# Substitutions in a minibinder against a carboxymuconolactone decarboxylase-like protein

Target, a carboxymuconolactone decarboxylase-like domain-containing protein: MTARLDPFAAAPSLMKSWFSISTAVASSLESSLIELVKIRASQINGCANCINMHTAEARAKGESEQRIYLLSAWREAPCYTDRERAALAWTETLTRLSEGHAHAAAYEALKAEFTEEEQVKLTLMINIINGWNRLAVGFGLWVEPAAAKAIAEKAVA

Starting binder, 66 residues: DVELSEEEFQELAEIAIEEFEKFLEENPGITWQSVLAKGGSDFLYDLVQFLAAGNDPDDFFEEFFR

The site is mostly helical. The target's Phe8 and Phe19 offer an aromatic patch to the binder's Trp32 and Leu36, while its Ser20, Thr23, Ala24 and Ser27 face binder helices 1 and 3. Charged target residues, including Lys16, Glu57 and Lys61, provide polar partners.

All structures here are predictions, and every verdict on binding is computed from them rather than measured. Each round modifies the incumbent, the best design so far, and is compared with it.

## Round 1: E21I/Q33R/L36V

With E21I/Q33R/L36V, computed binding goes down, and the starting design stays. Beforehand, the binder's Glu21 forms a salt bridge with target Lys16, Gln33 grazes target Asp6 and Val143, and Leu36 rests against the aromatic patch. Isoleucine removes the charge, arginine adds one, and valine has less reach. The variant has no reliable pose, and no single substitution can be blamed.

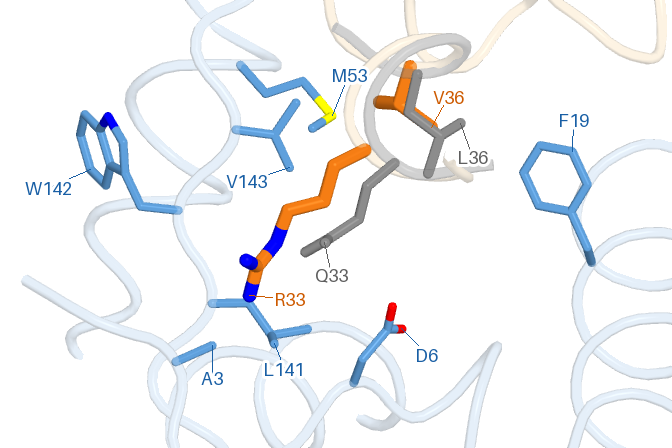
L36V and Q33R near target Asp6, Phe19 and Val143, with old side chains gray, new ones orange and target residues blue. Throughout, dashed lines are the polar contacts of just the one model drawn; the text follows the consensus of the predictions, so the two can differ.

## Round 2: E21D

E21D raises computed binding and gives a new incumbent. Like the glutamate before it, Asp21 in binder helix 1 lies against target Lys16 and forms a salt bridge with it. A shorter side chain may hold the charge more steadily, but the unchanged contacts do not explain the gain.

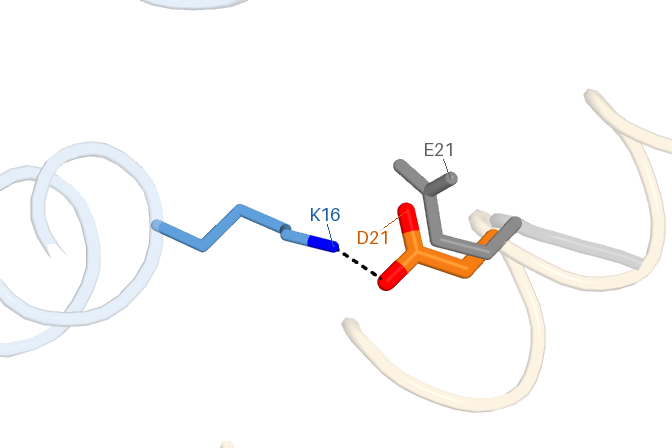
E21D beside target Lys16.

## Round 3: I17E/L36K/G40Q

Computed binding falls sharply with I17E/L36K/G40Q, which is dropped. In the incumbent, Ile17 leans on target Lys16, Leu36 on target Phe19, and the loop residue Gly40 just reaches target Glu57. The variant cannot be placed with confidence. Charging two hydrophobic positions could be costly, as could losing a flexible glycine, but these effects are not separated.

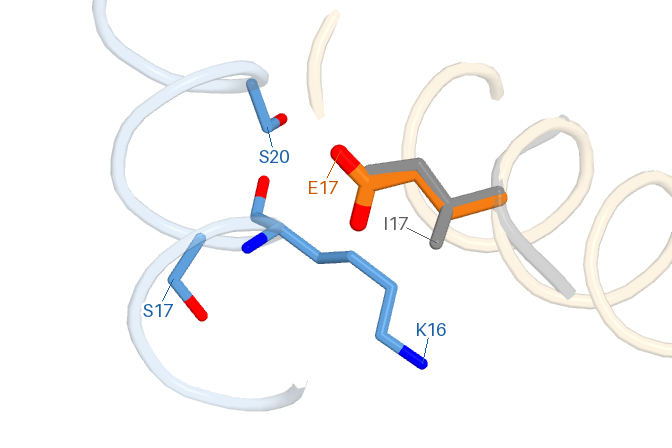
I17E near target Lys16, Ser17 and Ser20, with the variant laid onto the earlier design's pose.

## Round 4: A37T

A37T leaves computed binding about level, so the incumbent stands. Ala37, in binder helix 2, makes a backbone-to-backbone hydrogen bond with target Ala146. Thr37 lacks that bond and only brushes target Val143 and Glu144, suggesting that this link to the target's loop is dispensable.

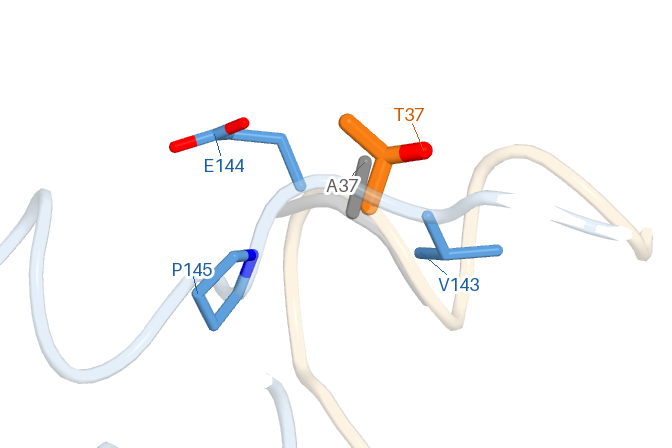
A37T beside target Val143, Glu144 and Pro145.

## Round 5: L44D

L44D sends computed binding far down and is discarded. Leu44, in binder helix 3, lies across target Phe19, Ser20 and Thr23; with aspartate there, no dependable pose emerges. The likely cost is replacing a hydrophobic side chain with a short, charged one that must shed water and finds no positive partner among those residues.

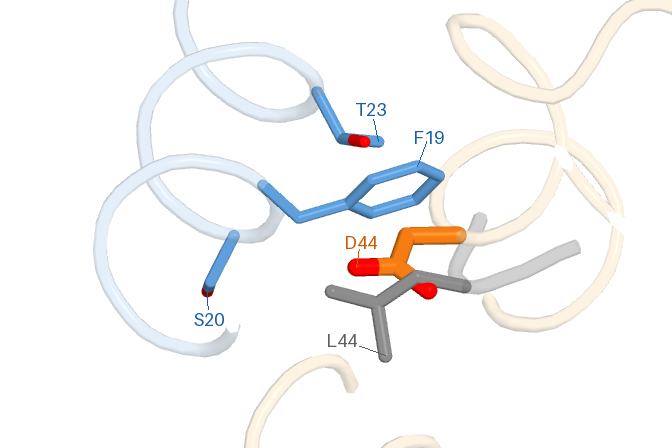
L44D facing target Phe19, Ser20 and Thr23.

## Round 6: F9Y/L36A/A37D

Under F9Y/L36A/A37D, computed binding drops steeply, and the incumbent holds. The original Phe9 covers target Thr23 and Ala24, Leu36 meets target Phe19, and Ala37 bonds to the backbone of target Ala146. The variant's placement is uncertain. Alanine could leave a gap at the aromatic patch, although the added hydroxyl or negative charge may also contribute.

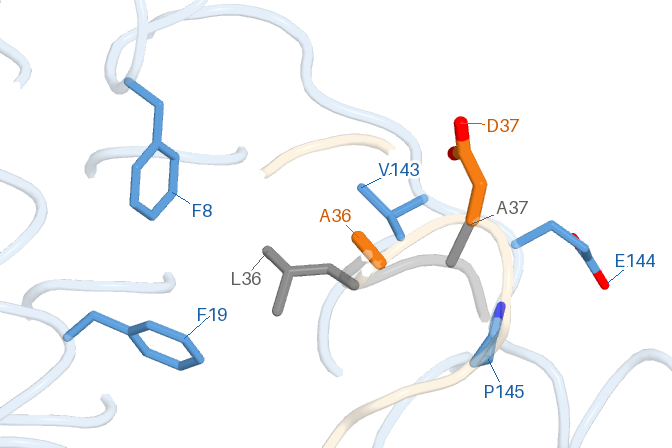
A37D and L36A near target Phe8, Phe19, Val143 and Glu144, with the variant laid onto the earlier design's pose.

## Round 7: I17Q

I17Q makes little difference to computed binding and is not kept. Gln17 in binder helix 1 retains isoleucine's contact with target Lys16 and adds a hydrogen bond to its backbone. Elsewhere, binder Gln33 gains a bond to the backbone of target Trp142, while binder Trp32 leaves target Lys16. Extra hydrogen bonds bring no net benefit here, perhaps because they only replace bonds to water.

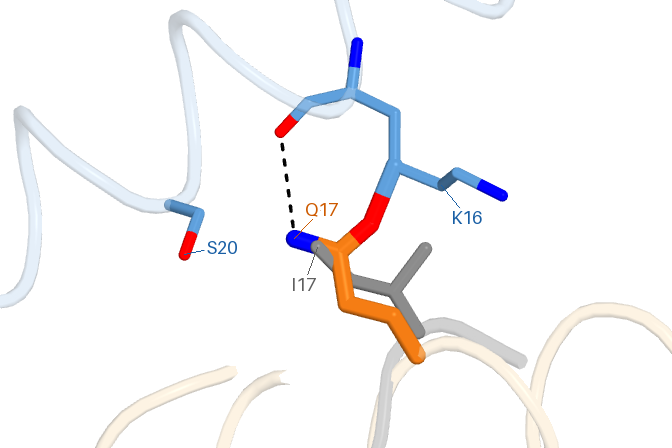
I17Q beside target Lys16 and Ser20.

## Round 8: A13L

With A13L, computed binding rises sharply, and the variant becomes the incumbent. Ala13 in binder helix 1 hardly reaches target Ser20, whereas Leu13 settles against target Thr23 and Ala24. Leucine plausibly fills space over these small side chains and buries their methyl groups. The binder also adjusts: Phe9 reaches target Ser27, Leu44 leaves target Ser20, and Asp42 approaches the like charge of target Glu57.

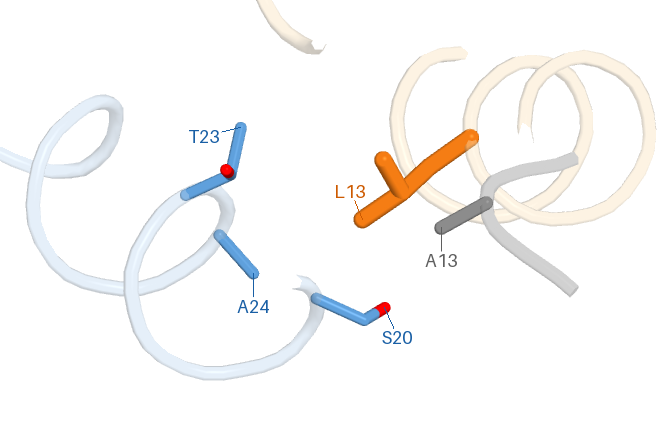
A13L facing target Ser20, Thr23 and Ala24.

## Round 9: D46N

Computed binding holds steady with D46N, so Asp46 stays. Neither side chain at this position in binder helix 3 has a lasting contact with the target, which may be why removing the charge matters so little.

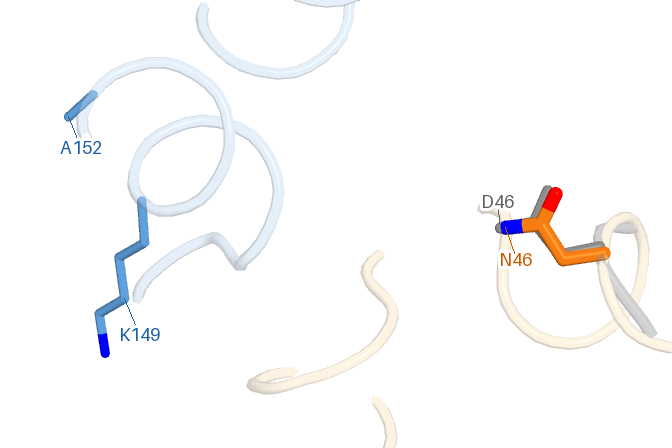
D46N with target Lys149 and Ala152.

## Round 10: E3K/L36I/F64L

E3K/L36I/F64L lifts computed binding by a large margin, and all three substitutions are carried forward. Ile36 keeps leucine's contacts with target Phe8 and Phe19 and adds target Val143, while binder Phe9 loses target Thr23 and Ser27. Binder positions 3, in a loop, and 64, in helix 4, make no consistent target contact before or after. A better fit of the branched isoleucine is plausible, but it is not tested alone, and the other substitutions could act through overall charge or the fold.

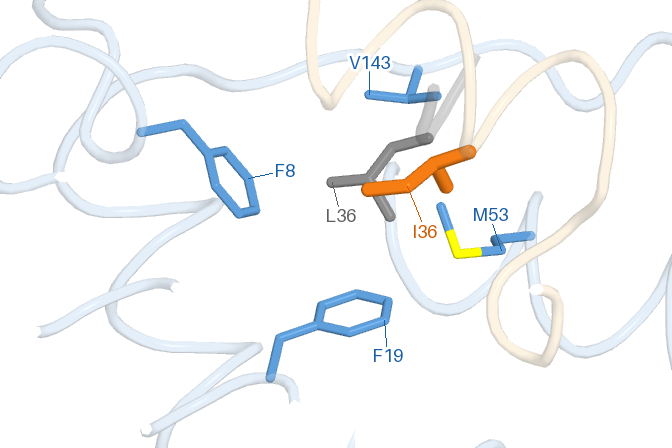
L36I among target Phe8, Phe19, Met53 and Val143.

## Round 11: F9L

F9L neither raises nor lowers computed binding appreciably, and the incumbent remains. Leu9 in binder helix 1 touches target Ala24 as phenylalanine does. Binder Leu13 picks up that same alanine, while Ile17 loses target Lys16 and Ser20. An aromatic ring appears unnecessary at position 9.

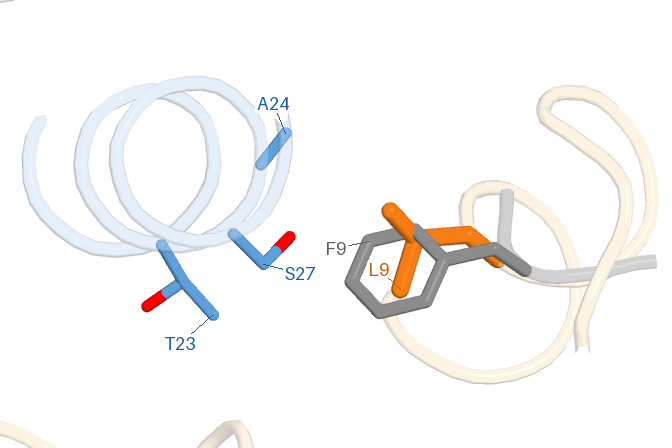
F9L near target Thr23, Ala24 and Ser27.

## Round 12: F9Y/K38F/D42E

Computed binding goes down heavily with F9Y/K38F/D42E, and none of the three is kept. In the incumbent, Phe9 meets target Ala24, and Lys38 has no regular partner. The binder's loop residue Asp42 forms a salt bridge with target Lys61, close to target Glu35 and Glu57. The variant yields no trustworthy pose. A longer acid might worsen repulsion there, but tyrosine at position 9, also present in round 6, and the new phenylalanine are suspects too.

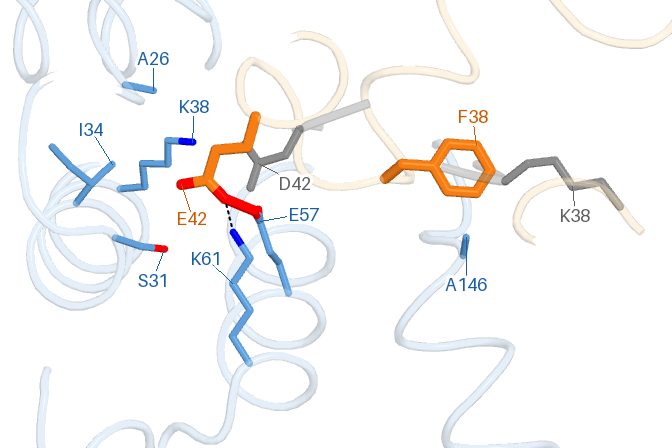
D42E and K38F with target Lys38, Glu57, Lys61 and Ala146.

## Round 13: F43L

F43L brings a large fall in computed binding, so Phe43 stays in binder helix 3. Both side chains touch target Phe19, but with leucine, binder Gln33 loses its hydrogen bond to target Asp6 and Ile36 loses target Val143. Binder Asp42 also moves away from target Glu57. The ring may both suit its aromatic partner and support the arrangement of neighboring binder helix 2.

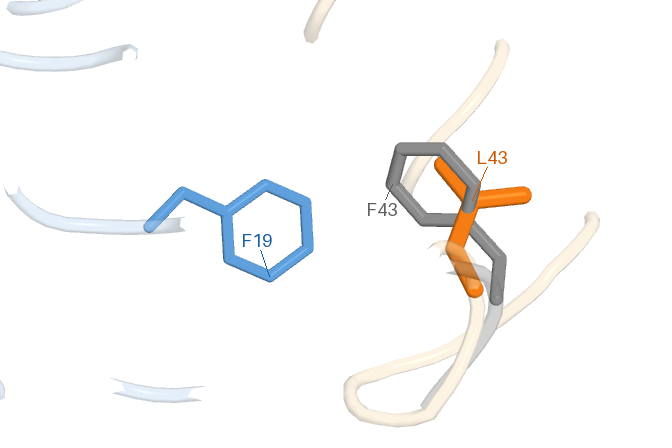
F43L beside target Phe19.

## Round 14: I36S

With I36S, computed binding is far lower, and the incumbent is retained. Ile36 spans target Phe8, Phe19 and Val143, whereas serine only skims the valine. Binder Gln33 loses its bond to target Asp6, though Phe9 regains target Ser27. This single substitution suggests that the patch needs hydrophobic bulk at position 36, consistent with the declines in combinations containing valine, lysine or alanine there.

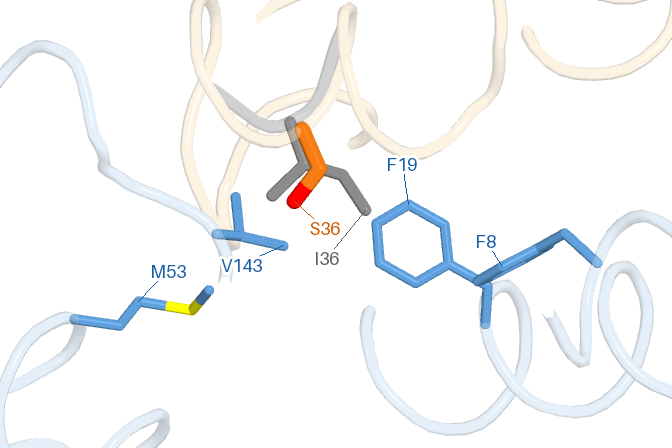
I36S among target Phe8, Phe19, Met53 and Val143.

## Round 15: Q33L

Q33L leaves computed binding essentially where it is and is not adopted. Gln33 in binder helix 2 hydrogen-bonds to target Asp6 and rests on target Val143. Leucine gives up the bond but lies against target Asp6, Phe8 and Val143, apparently an even trade. Loss of that bond alone is therefore unlikely to explain rounds 13 and 14.

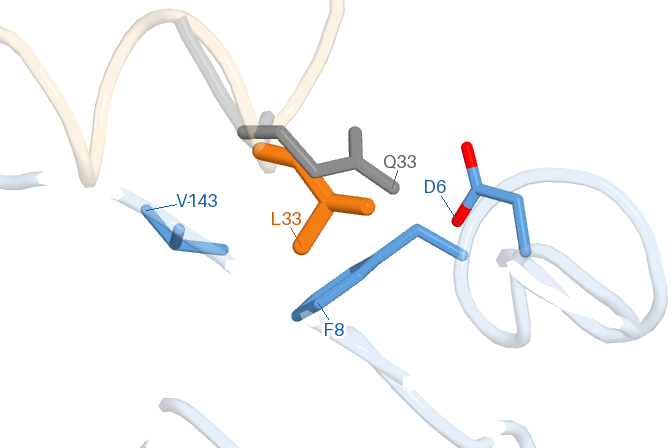
Q33L beside target Asp6, Phe8 and Val143.

## Round 16: D21W

D21W lowers computed binding, and Asp21 stays. Tryptophan spreads over target Phe8, Pro12 and Lys16 but cannot form aspartate's salt bridge. Binder Glu18 takes over the pairing with target Lys16, and binder Leu13 and Phe20 gain target Ala24 and Phe19, respectively. Meanwhile, binder Ile17 loses target Ser20, Trp32 loses target Lys16, and Gln33 loses its bond to target Asp6. The bulky ring seems to disturb more than it adds.

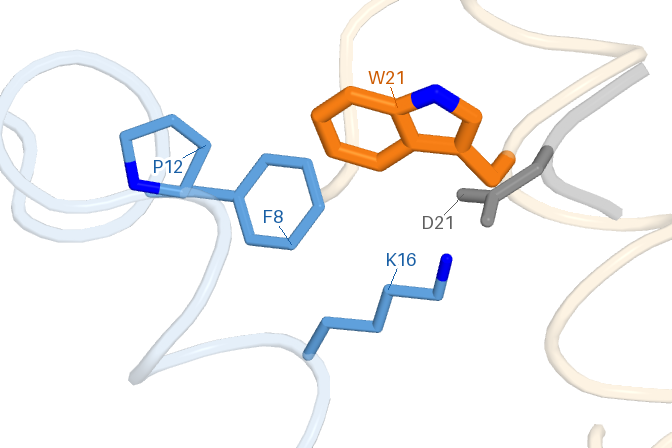
D21W near target Phe8, Pro12 and Lys16.

## Round 17: I17V

Computed binding is much the same with I17V, so the incumbent continues. The shorter valine keeps target Lys16 but no longer reaches target Ser20, while binder Leu13 gains target Ala24. Together with round 7, this suggests that position 17 tolerates modest changes in size and polarity.

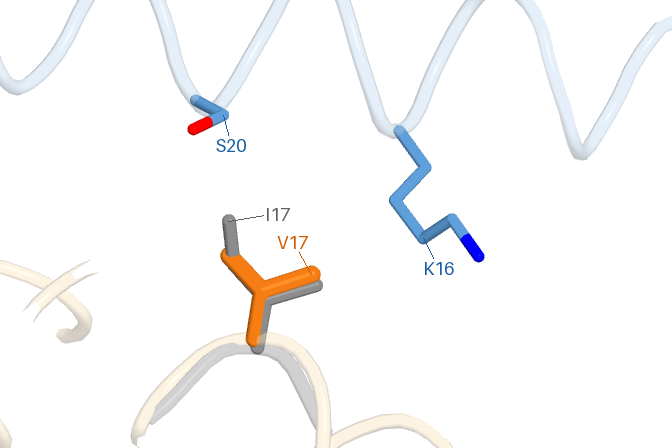
I17V beside target Lys16 and Ser20.

## Round 18: D21E

D21E has no clear effect on computed binding, and Asp21 is kept. Both acids lie along target Lys16 and form the salt bridge. Aspartate's advantage in round 2 does not recur in this changed binder, so negative charge looks like a firmer preference than side-chain length.

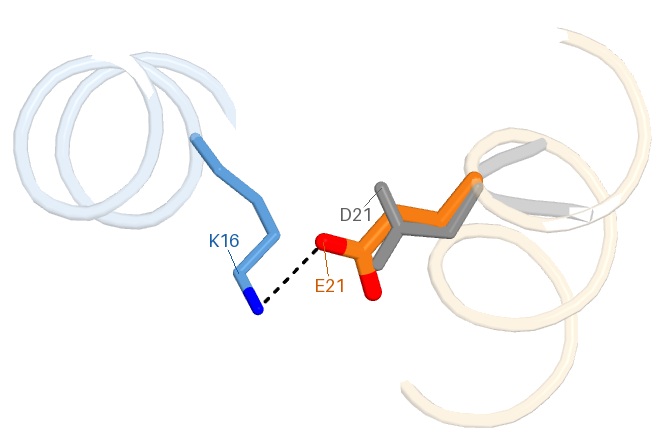
D21E beside target Lys16.

## The best design

The best design is the incumbent from round 10: DVKLSEEEFQELLEIAIEEFDKFLEENPGITWQSVIAKGGSDFLYDLVQFLAAGNDPDDFFEELFR

It carries E3K/A13L/E21D/L36I/F64L. Its computed binding is far above that of the starting design, and its interface is predicted with confidence.

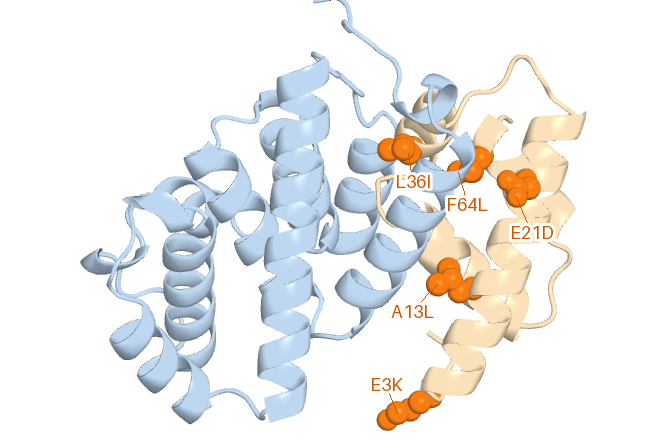
The whole final complex, with the target pale blue, the binder pale orange and side chains that differ from the start as orange spheres.

## What this target wants from a binder

The predictions favor substantial hydrophobic side chains around the target's Phe8 and Phe19. Binder Ile36, Phe43 and Leu44 carry this region, alongside Trp32, which is never varied. Serine at 36, aspartate at 44 and even leucine at 43 each sharply reduce computed binding. At binder position 13, leucine is strongly favored over alanine, probably for its reach toward target Thr23 and Ala24, although those contacts are not consistent in later models.

Among polar contacts, the models favor an acid at binder position 21, opposite target Lys16, over a bulky tryptophan. The best design also pairs binder Ser41 with target Glu57, Asp42 with target Lys61 and Glu6 with target Lys121, though none of these is tested alone.

Binder positions 9, 17, 33, 37 and 46 accept the single substitutions tried, without gain. Tyrosine at 9 appears only in combinations that fare badly, so it warrants caution. Above all, the predictions favor covering the aromatic patch fully and avoiding smaller or charged replacements for the side chains that face it.